Student: The site on this putative gamma-glutamylcyclotransferase mixes acidic and basic side chains with nonpolar ones, mostly on helices. How can a minibinder satisfy the charges while covering the greasy parts?

The target sequence: MDPEALFVYGSLQFPEVLFALIDRVPDHEPVAAEGWRVTTLPGRVYPGLVPARTTATGYLLTGLTPQEWQVLDAFEDPVYELVRVDLADGRHGWTYACNEGADVGPDDWSPEHFETQHLPAYVIRCEAWRRRYEASEQVS

The starting binder: QRSIFSEEAEREESIRRMRRLLKIYYFLEKRLAKMSKNPSGSAAEQIIQLEALLEFIRIELRAMLSSDSSFNFHV

The two are predicted to dock like this:
């Protein structure tokens, strides 16, 4: 498989977050996915992705190693499931979309709002999560 | 008492975390510098928060350096 590319539309758009989670910033480029909307998730600072008659913008990450995929998959909220996505430029990839049970907010999620209000503290949370993840891997 | 191998594993984990925190410090410091060049009223609270996060990282790094004499860093 494998998954060759990951479409990211939320917190993983930010290099600081990627570095905190997987220790590097993968190759990434701006892309769009038609038929999707990036929505708020009540109680969370990060968004969800749901089907809609709109276009979601984000980035396509490429060259992720199997270990990096494992870290990102373990990091993702259980409200997501990994699904195939068709990109506006004809390429294909994977993305973490809301599963059936997700409670989604009424508003569109703003990357600019996240960046100014939440990103620095969120990066610290990601680093703390990664430290705990590494500790659990060494025990097992 | 822990074995020498256990101490070495803990030291290696500390070094990895220190490198990660240094890179995160670098990213956040650049963000602070950018905000400080173009301050606005709404940015003042975010600047204070960011300065606190940078101070948290500095405290963590100093604690890690104090507890491990194998780190021979000079300021």
């Amino acid at each position: 498989m494998d998954p060759e590319a990951l479409f990211v539309y939320g917190s993983l758009q930010f290099p600081e977050v990627l570095f905190a989670l997987i220790d590097r910033v993968p190759d990434h480029e701006p892309v769009a996915a038609e038929g999707w909307r990036v929505t708020t998730l009540p109680g969370r600072v990060y968004p969800g992705l749901v089907p809609a008659r709109t276009t979601a913008t984000g980035y396509l990450l490429t060259g992720l190693t199997p270990q990096e995929w494992q870290v990102l998959d373990a990091f993702e909220d259980p409200v997501y499931e990994l699904v195939r996505v068709d990109l506006a430029d004809g390429r294909h990839g994977w993305t973490y979309a809301c599963n059936e049970g997700a409670d989604v907010g009424p508003d569109d999620w703003s990357p600019e709002h996240f960046e100014t209000q939440h990103l620095p503290a969120y990066v610290i949370r990601c680093e703390a999560w990664r430290r705990r993840y590494e500790a659990s891997e060494q025990v097992s | 008492q822990r074995s020498i191998f256990s101490e070495e594993a803990e030291r290696e984990e500390s070094i990895r975390r220190m490198r990660r925190l240094l890179k995160i410090y670098y990213f956040l410091e650049k963000r602070l510098a950018k905000m400080s060049k173009n301050p606005s009223g709404s940015a003042a609270e975010q600047i204070i928060q960011l300065e606190a996060l940078l101070e948290f990282i500095r405290i963590e790094l100093r604690a890690m350096l104090s507890s491990d004499s194998s780190f021979n860093f000079h300021v």

Tutor: Each candidate is compared with the template, the best design so far, initially this binder, which has no reliable docked position. All structures and binding outcomes here are computed, not measured.

Student: What happens with binder mutations R20H, K23F and Q46T?

Tutor: They come out behind in the prediction. Helix 1 trades two positive charges for rings, and a polar side chain in helix 2 shortens. Neither design docks convincingly, so contacts cannot explain the loss.

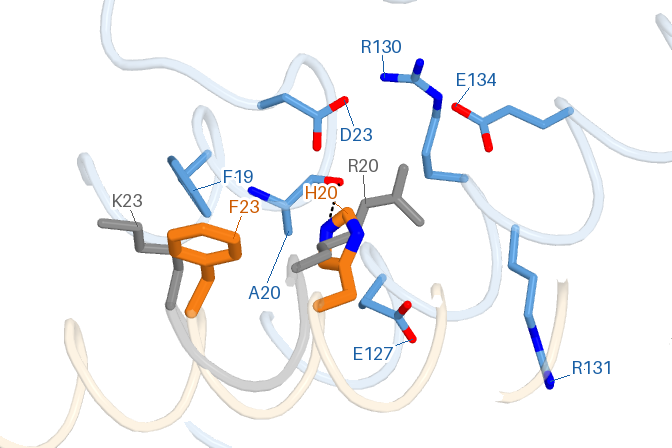
Binder R20H and K23F near target F19, D23 and E127, with old side chains gray, new ones orange and target residues blue. Dashes in these pictures mark polar contacts in a single prediction; the text goes by what most predictions agree on, which may be fewer bonds.

Student: And K23Y with L28W?

Tutor: The pair is predicted to be damaging. These large aromatics on helix 1 offer more packing surface, but the binder still finds no dependable placement.

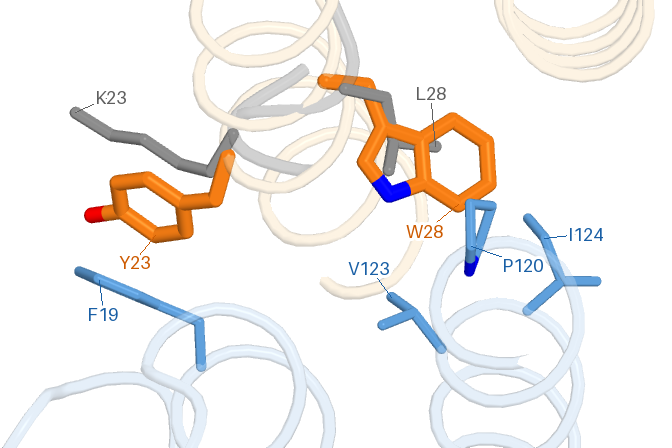
Binder L28W and K23Y with target F19, P120, V123 and I124.

Student: What about L21A and L53E?

Tutor: They are predicted to be tolerated, changing little. Each helix loses a leucine, but with docking uncertain before and after, this says little about either position. The template stays.

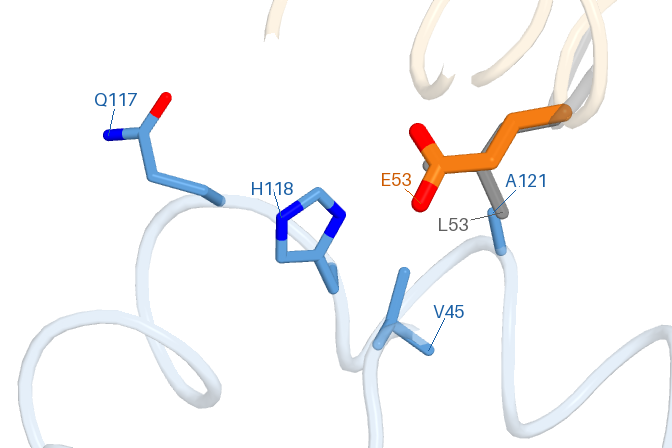
Binder L53E, superposed, with target V45, Q117, H118 and A121.

Student: How do R16I, R20K and K23W fare?

Tutor: This candidate falls behind in the prediction. Helix 1 becomes greasier and less positive, yet still has no settled interface to interpret.

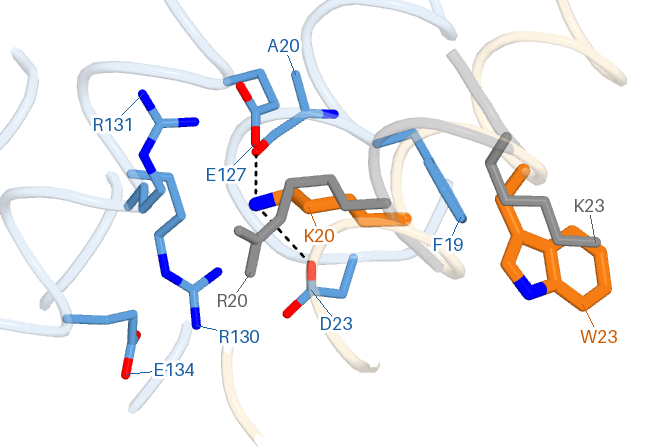
Binder R20K and K23W with target F19, D23, E127 and E134.

Student: What does E13L do?

Tutor: It is predicted to be strongly advantageous and becomes the template. The binder now docks credibly, with L13 in helix 1 against the target's E134 and Q138. Glutamate plausibly repelled E134, whereas leucine can rest on the carbon stems of those polar side chains.

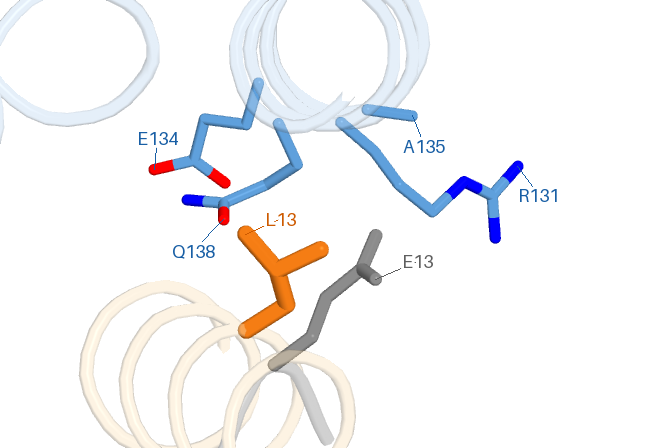
Binder E13L with target R131, E134, A135 and Q138.

Student: Suppose we add R17S, K23M and F27L?

Tutor: The prediction puts them behind. Binder R17 forms a salt bridge with target E127 while lying near the like-charged R131; serine hydrogen-bonds to both instead. M23 keeps the lysine's contact with target F19. F27 covers the target's P15, E16 and F19, but leucine reaches only E16. Losing either the bridge or the coverage could matter.

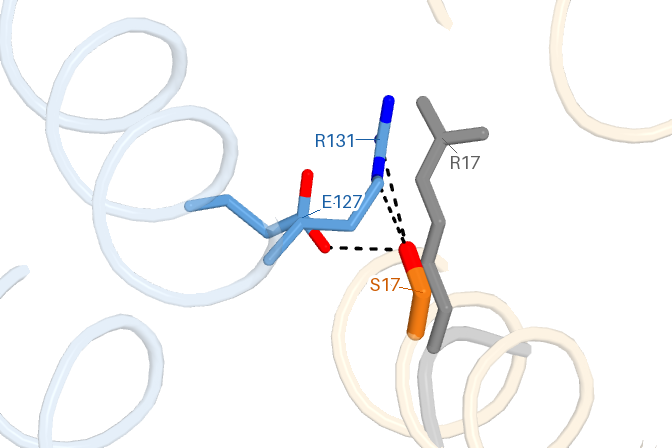
Binder R17S with target E127 and R131.

Student: And F27L with R31Y and D68I?

Tutor: That combination is predicted to be damaging. The binder shifts, L27 loses its hold on the target, and Y31 offers nothing in place of arginine's salt bridges to target E16 and E115. I68, in a loop, picks up target I124, apparently too little compensation.

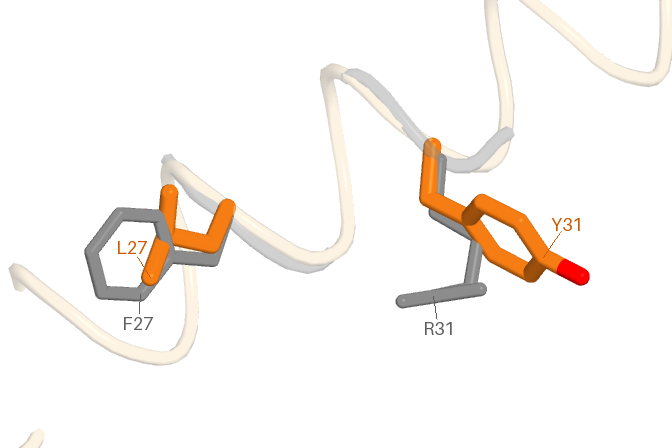
Binder R31Y and F27L, superposed, with no target residues drawn.

Student: What of L21Y, F27N and L53K?

Tutor: They come out far behind in the prediction, and reliable docking disappears. In the template, L21 leans on target E127, F27 on the patch around F19, and L53 on P120. Making all three more polar probably spoils that packing, though their shares are unknown.

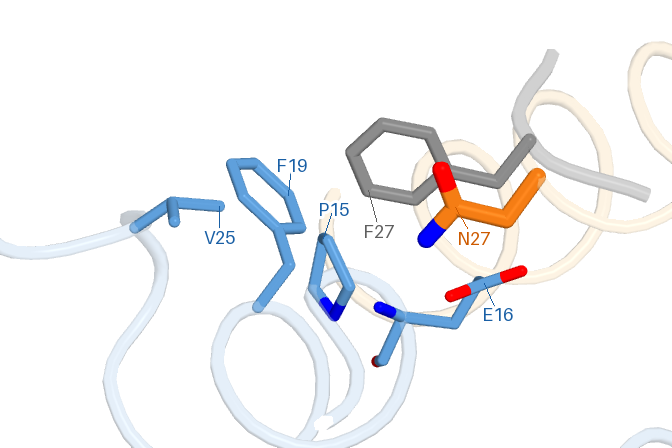
Binder F27N, superposed, with target P15, E16, F19 and V25.

Student: How about R17K alone?

Tutor: It is predicted to be severely damaging, leaving no trustworthy placement. Lysine keeps the charge, so charge alone cannot account for arginine's fit against target E127 and R131. Perhaps lysine retains the repulsion from R131 without matching arginine's broad, flat contact.

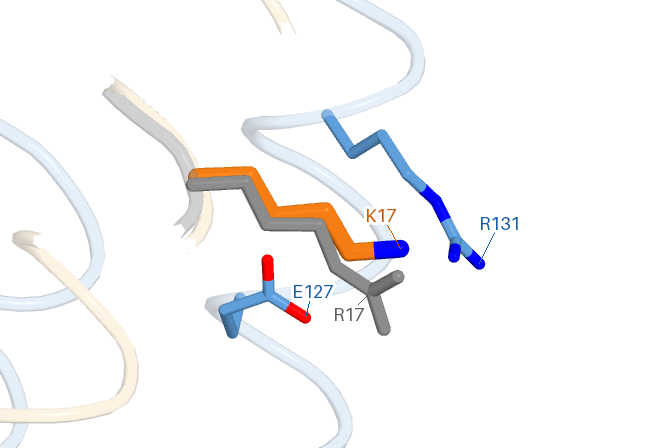
Binder R17K, superposed, with target E127 and R131.

Student: And R17A with K34R?

Tutor: This pair comes out ahead in the prediction and is carried forward. A17 gives up the E127 bridge but packs against target R131 without a competing charge. Position 34 makes no lasting contact either way. Elsewhere, binder R31 exchanges its salt bridges for a hydrogen bond to the target's E115 backbone and packing on P120; L53 gains target I124, and I24 loses target A20. Relieved repulsion is plausible, but neither mutation is isolated.

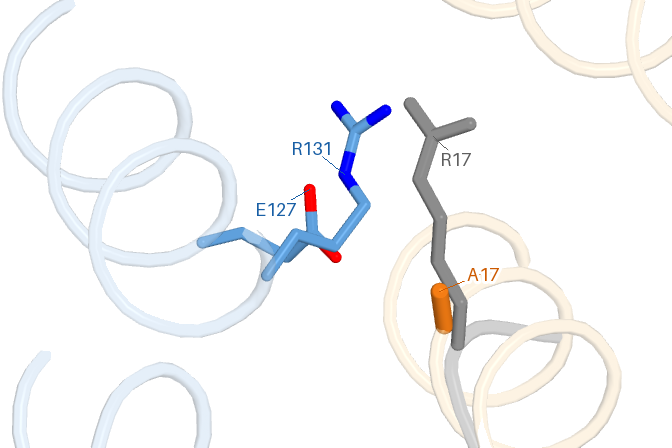
Binder R17A with target E127 and R131.

Student: What follows from R16E, R20K and L53S?

Tutor: The predicted damage is large, and docking becomes uncertain. Binder R16 pairs with target E134, which glutamate would repel. R20 bridges target D23, E127 and E134, a span lysine may not manage. Serine also removes leucine's packing on target P120, A121 and I124. Any of these could contribute.

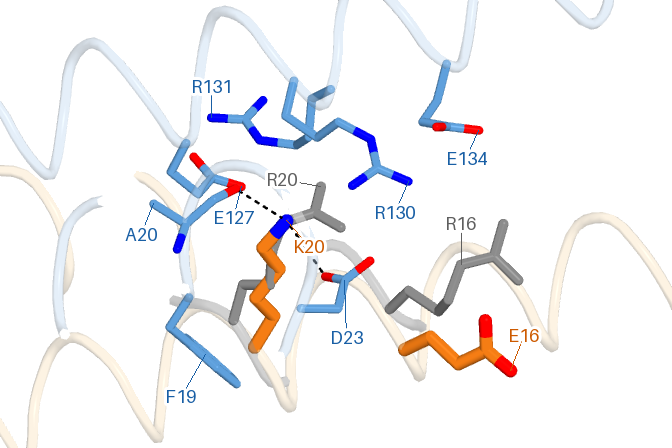
Binder R20K and R16E with target D23, E127, R130 and E134.

Student: What about R2K, L13F and L53D?

Tutor: They trail the template in the prediction. Position 2, in a loop, loses a glancing contact with target V139. F13 keeps E134 but swaps Q138 for R131. D53 retains only I124, putting a charge by a nonpolar surface, which may be costly. Binder R31 regains its E16 bridge but releases E115 and P120, while R20 and I24 add some packing.

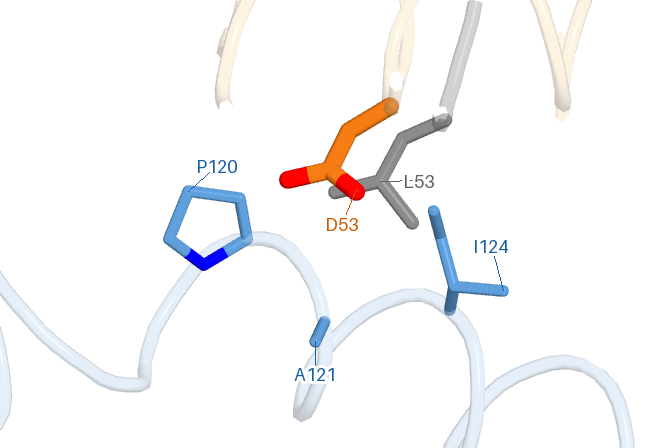
Binder L53D with target P120, A121 and I124.

Student: And L13A with L21I?

Tutor: These are predicted to be damaging. The binder sits differently, with position 13 off target E134 and Q138, and position 21 off E127. Alanine may be too short, and isoleucine's branching may fit poorly. Since A13 is also uncharged, leucine may offer more than the removal of an acid.

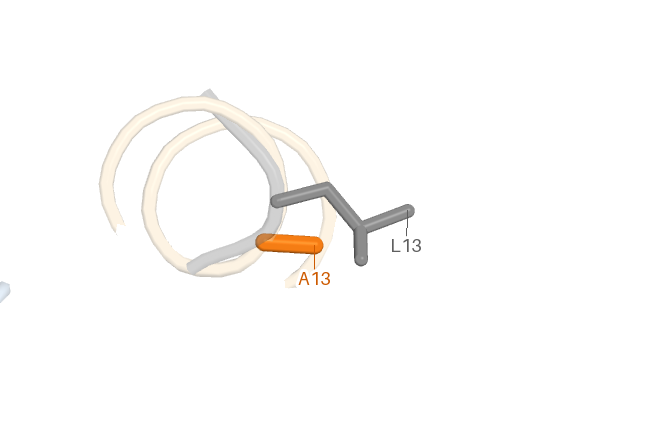
Binder L13A, superposed, with no target residues drawn.

Student: How do R20L, L50M and F56L turn out?

Tutor: They land far behind in the prediction, with no dependable docking. Leucine cannot reproduce R20's salt bridges, a likely cost. However, helix 2 is also altered where L50 meets target P120 and F56 meets target I124.

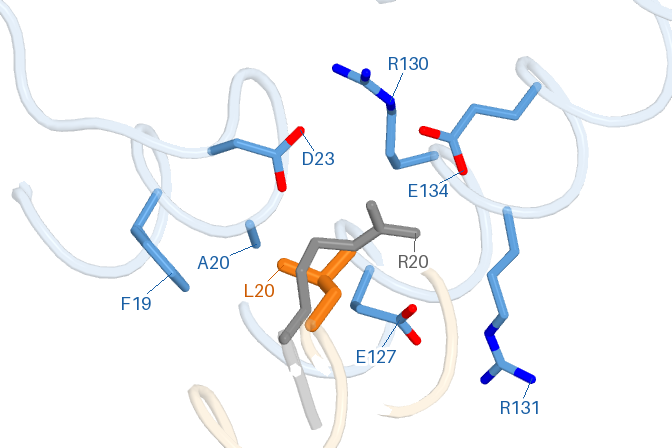
Binder R20L, superposed, with target D23, E127, R130 and E134.

Student: What about A9R, F27M and L53A?

Tutor: Together they are predicted to be advantageous, giving a new template. F27 has come to touch only target E16, whereas flexible methionine spreads across P15, E16 and F19. A53 keeps just P120, and R9 grazes E134, E137 and V139 where alanine grazed Q138. Binder I24 gains target F19 and A20, while R31 recovers its E16 bridge. R31 also loses its backbone hydrogen bond, and both it and L28 leave P120. Better coverage around F19 may explain the gain, but the credit cannot be divided.

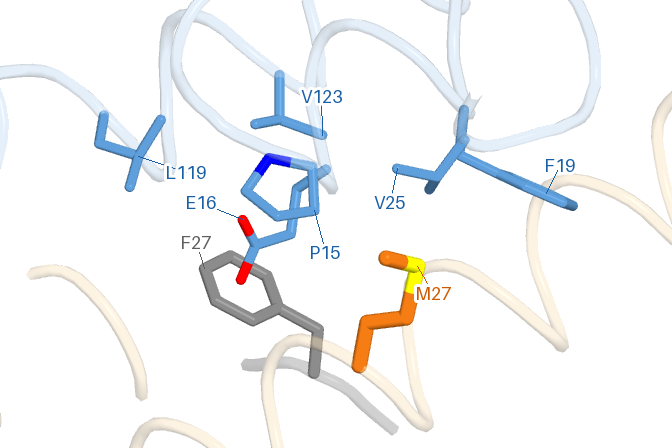
Binder F27M with target P15, E16, F19 and L119.

Student: And R20H by itself?

Tutor: It is predicted to be highly damaging. Arginine packs against target F19, A20, E127 and R130 and bridges D23, E127 and E134, despite R130's like charge. Histidine holds none of these, and the binder moves. Shorter and mostly neutral, it presumably cannot tie those acids together.

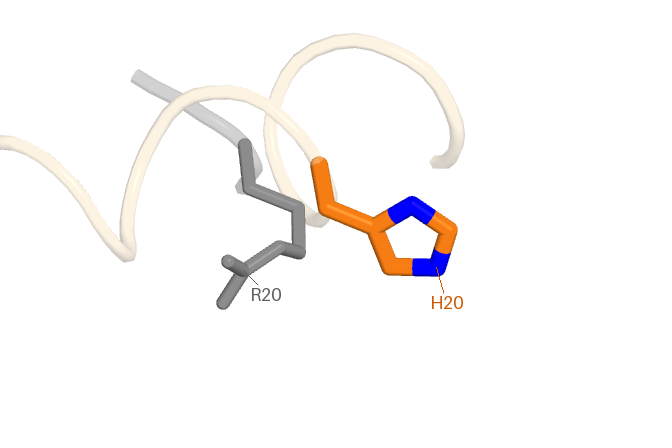
Binder R20H, superposed, with no target residues drawn.

Student: Which design is best overall?

Tutor: The one carrying A9R, E13L, R17A, F27M, K34R and L53A. It comes out far ahead of the start in the prediction, with a confidently modelled interface.

Its sequence: QRSIFSEERERELSIRAMRRLLKIYYMLEKRLARMSKNPSGSAAEQIIQLEAALEFIRIELRAMLSSDSSFNFHV

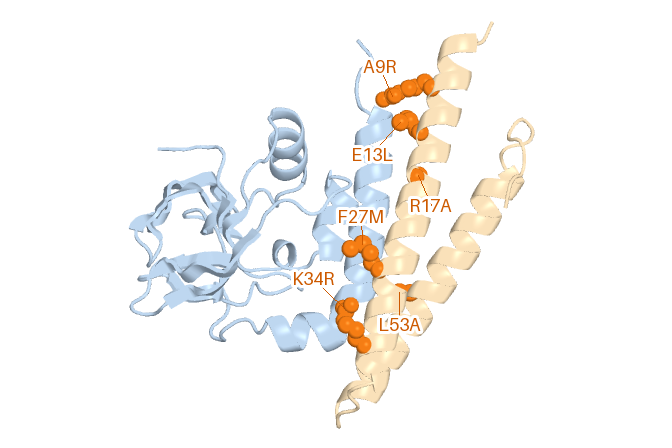
The final complex, with the target pale blue, the binder pale orange and side chains that differ from the start as orange spheres.

Student: So what does this target want from a binder?

Tutor: The predictions favor a first helix that combines arginines with nonpolar packing. The clearest preferences are R20, reaching the target's D23, E127 and E134, and leucine at 13, against E134. Binder R16 also pairs with E134, and R31 with E16 and E115. Small A17 fits against target R131, L21 rests on E127, and I24, M27 and the stem of K23 cover target F19 and its surroundings.

On helix 2, the favored design puts Q49, L50 and A53 on target P120 and F56 on I124, flanked by a hydrogen bond from E45 to target Q117 and a salt bridge from E60 to target R131.

The predictions argue against glutamate at 13, lysine at 17 and histidine at 20. More tentatively, because these mutations come in groups, they disfavor other replacements for R20, losing the arginine at 16 or 31, leucine or asparagine at 27, and polar or charged side chains at 53 once the binder is docked.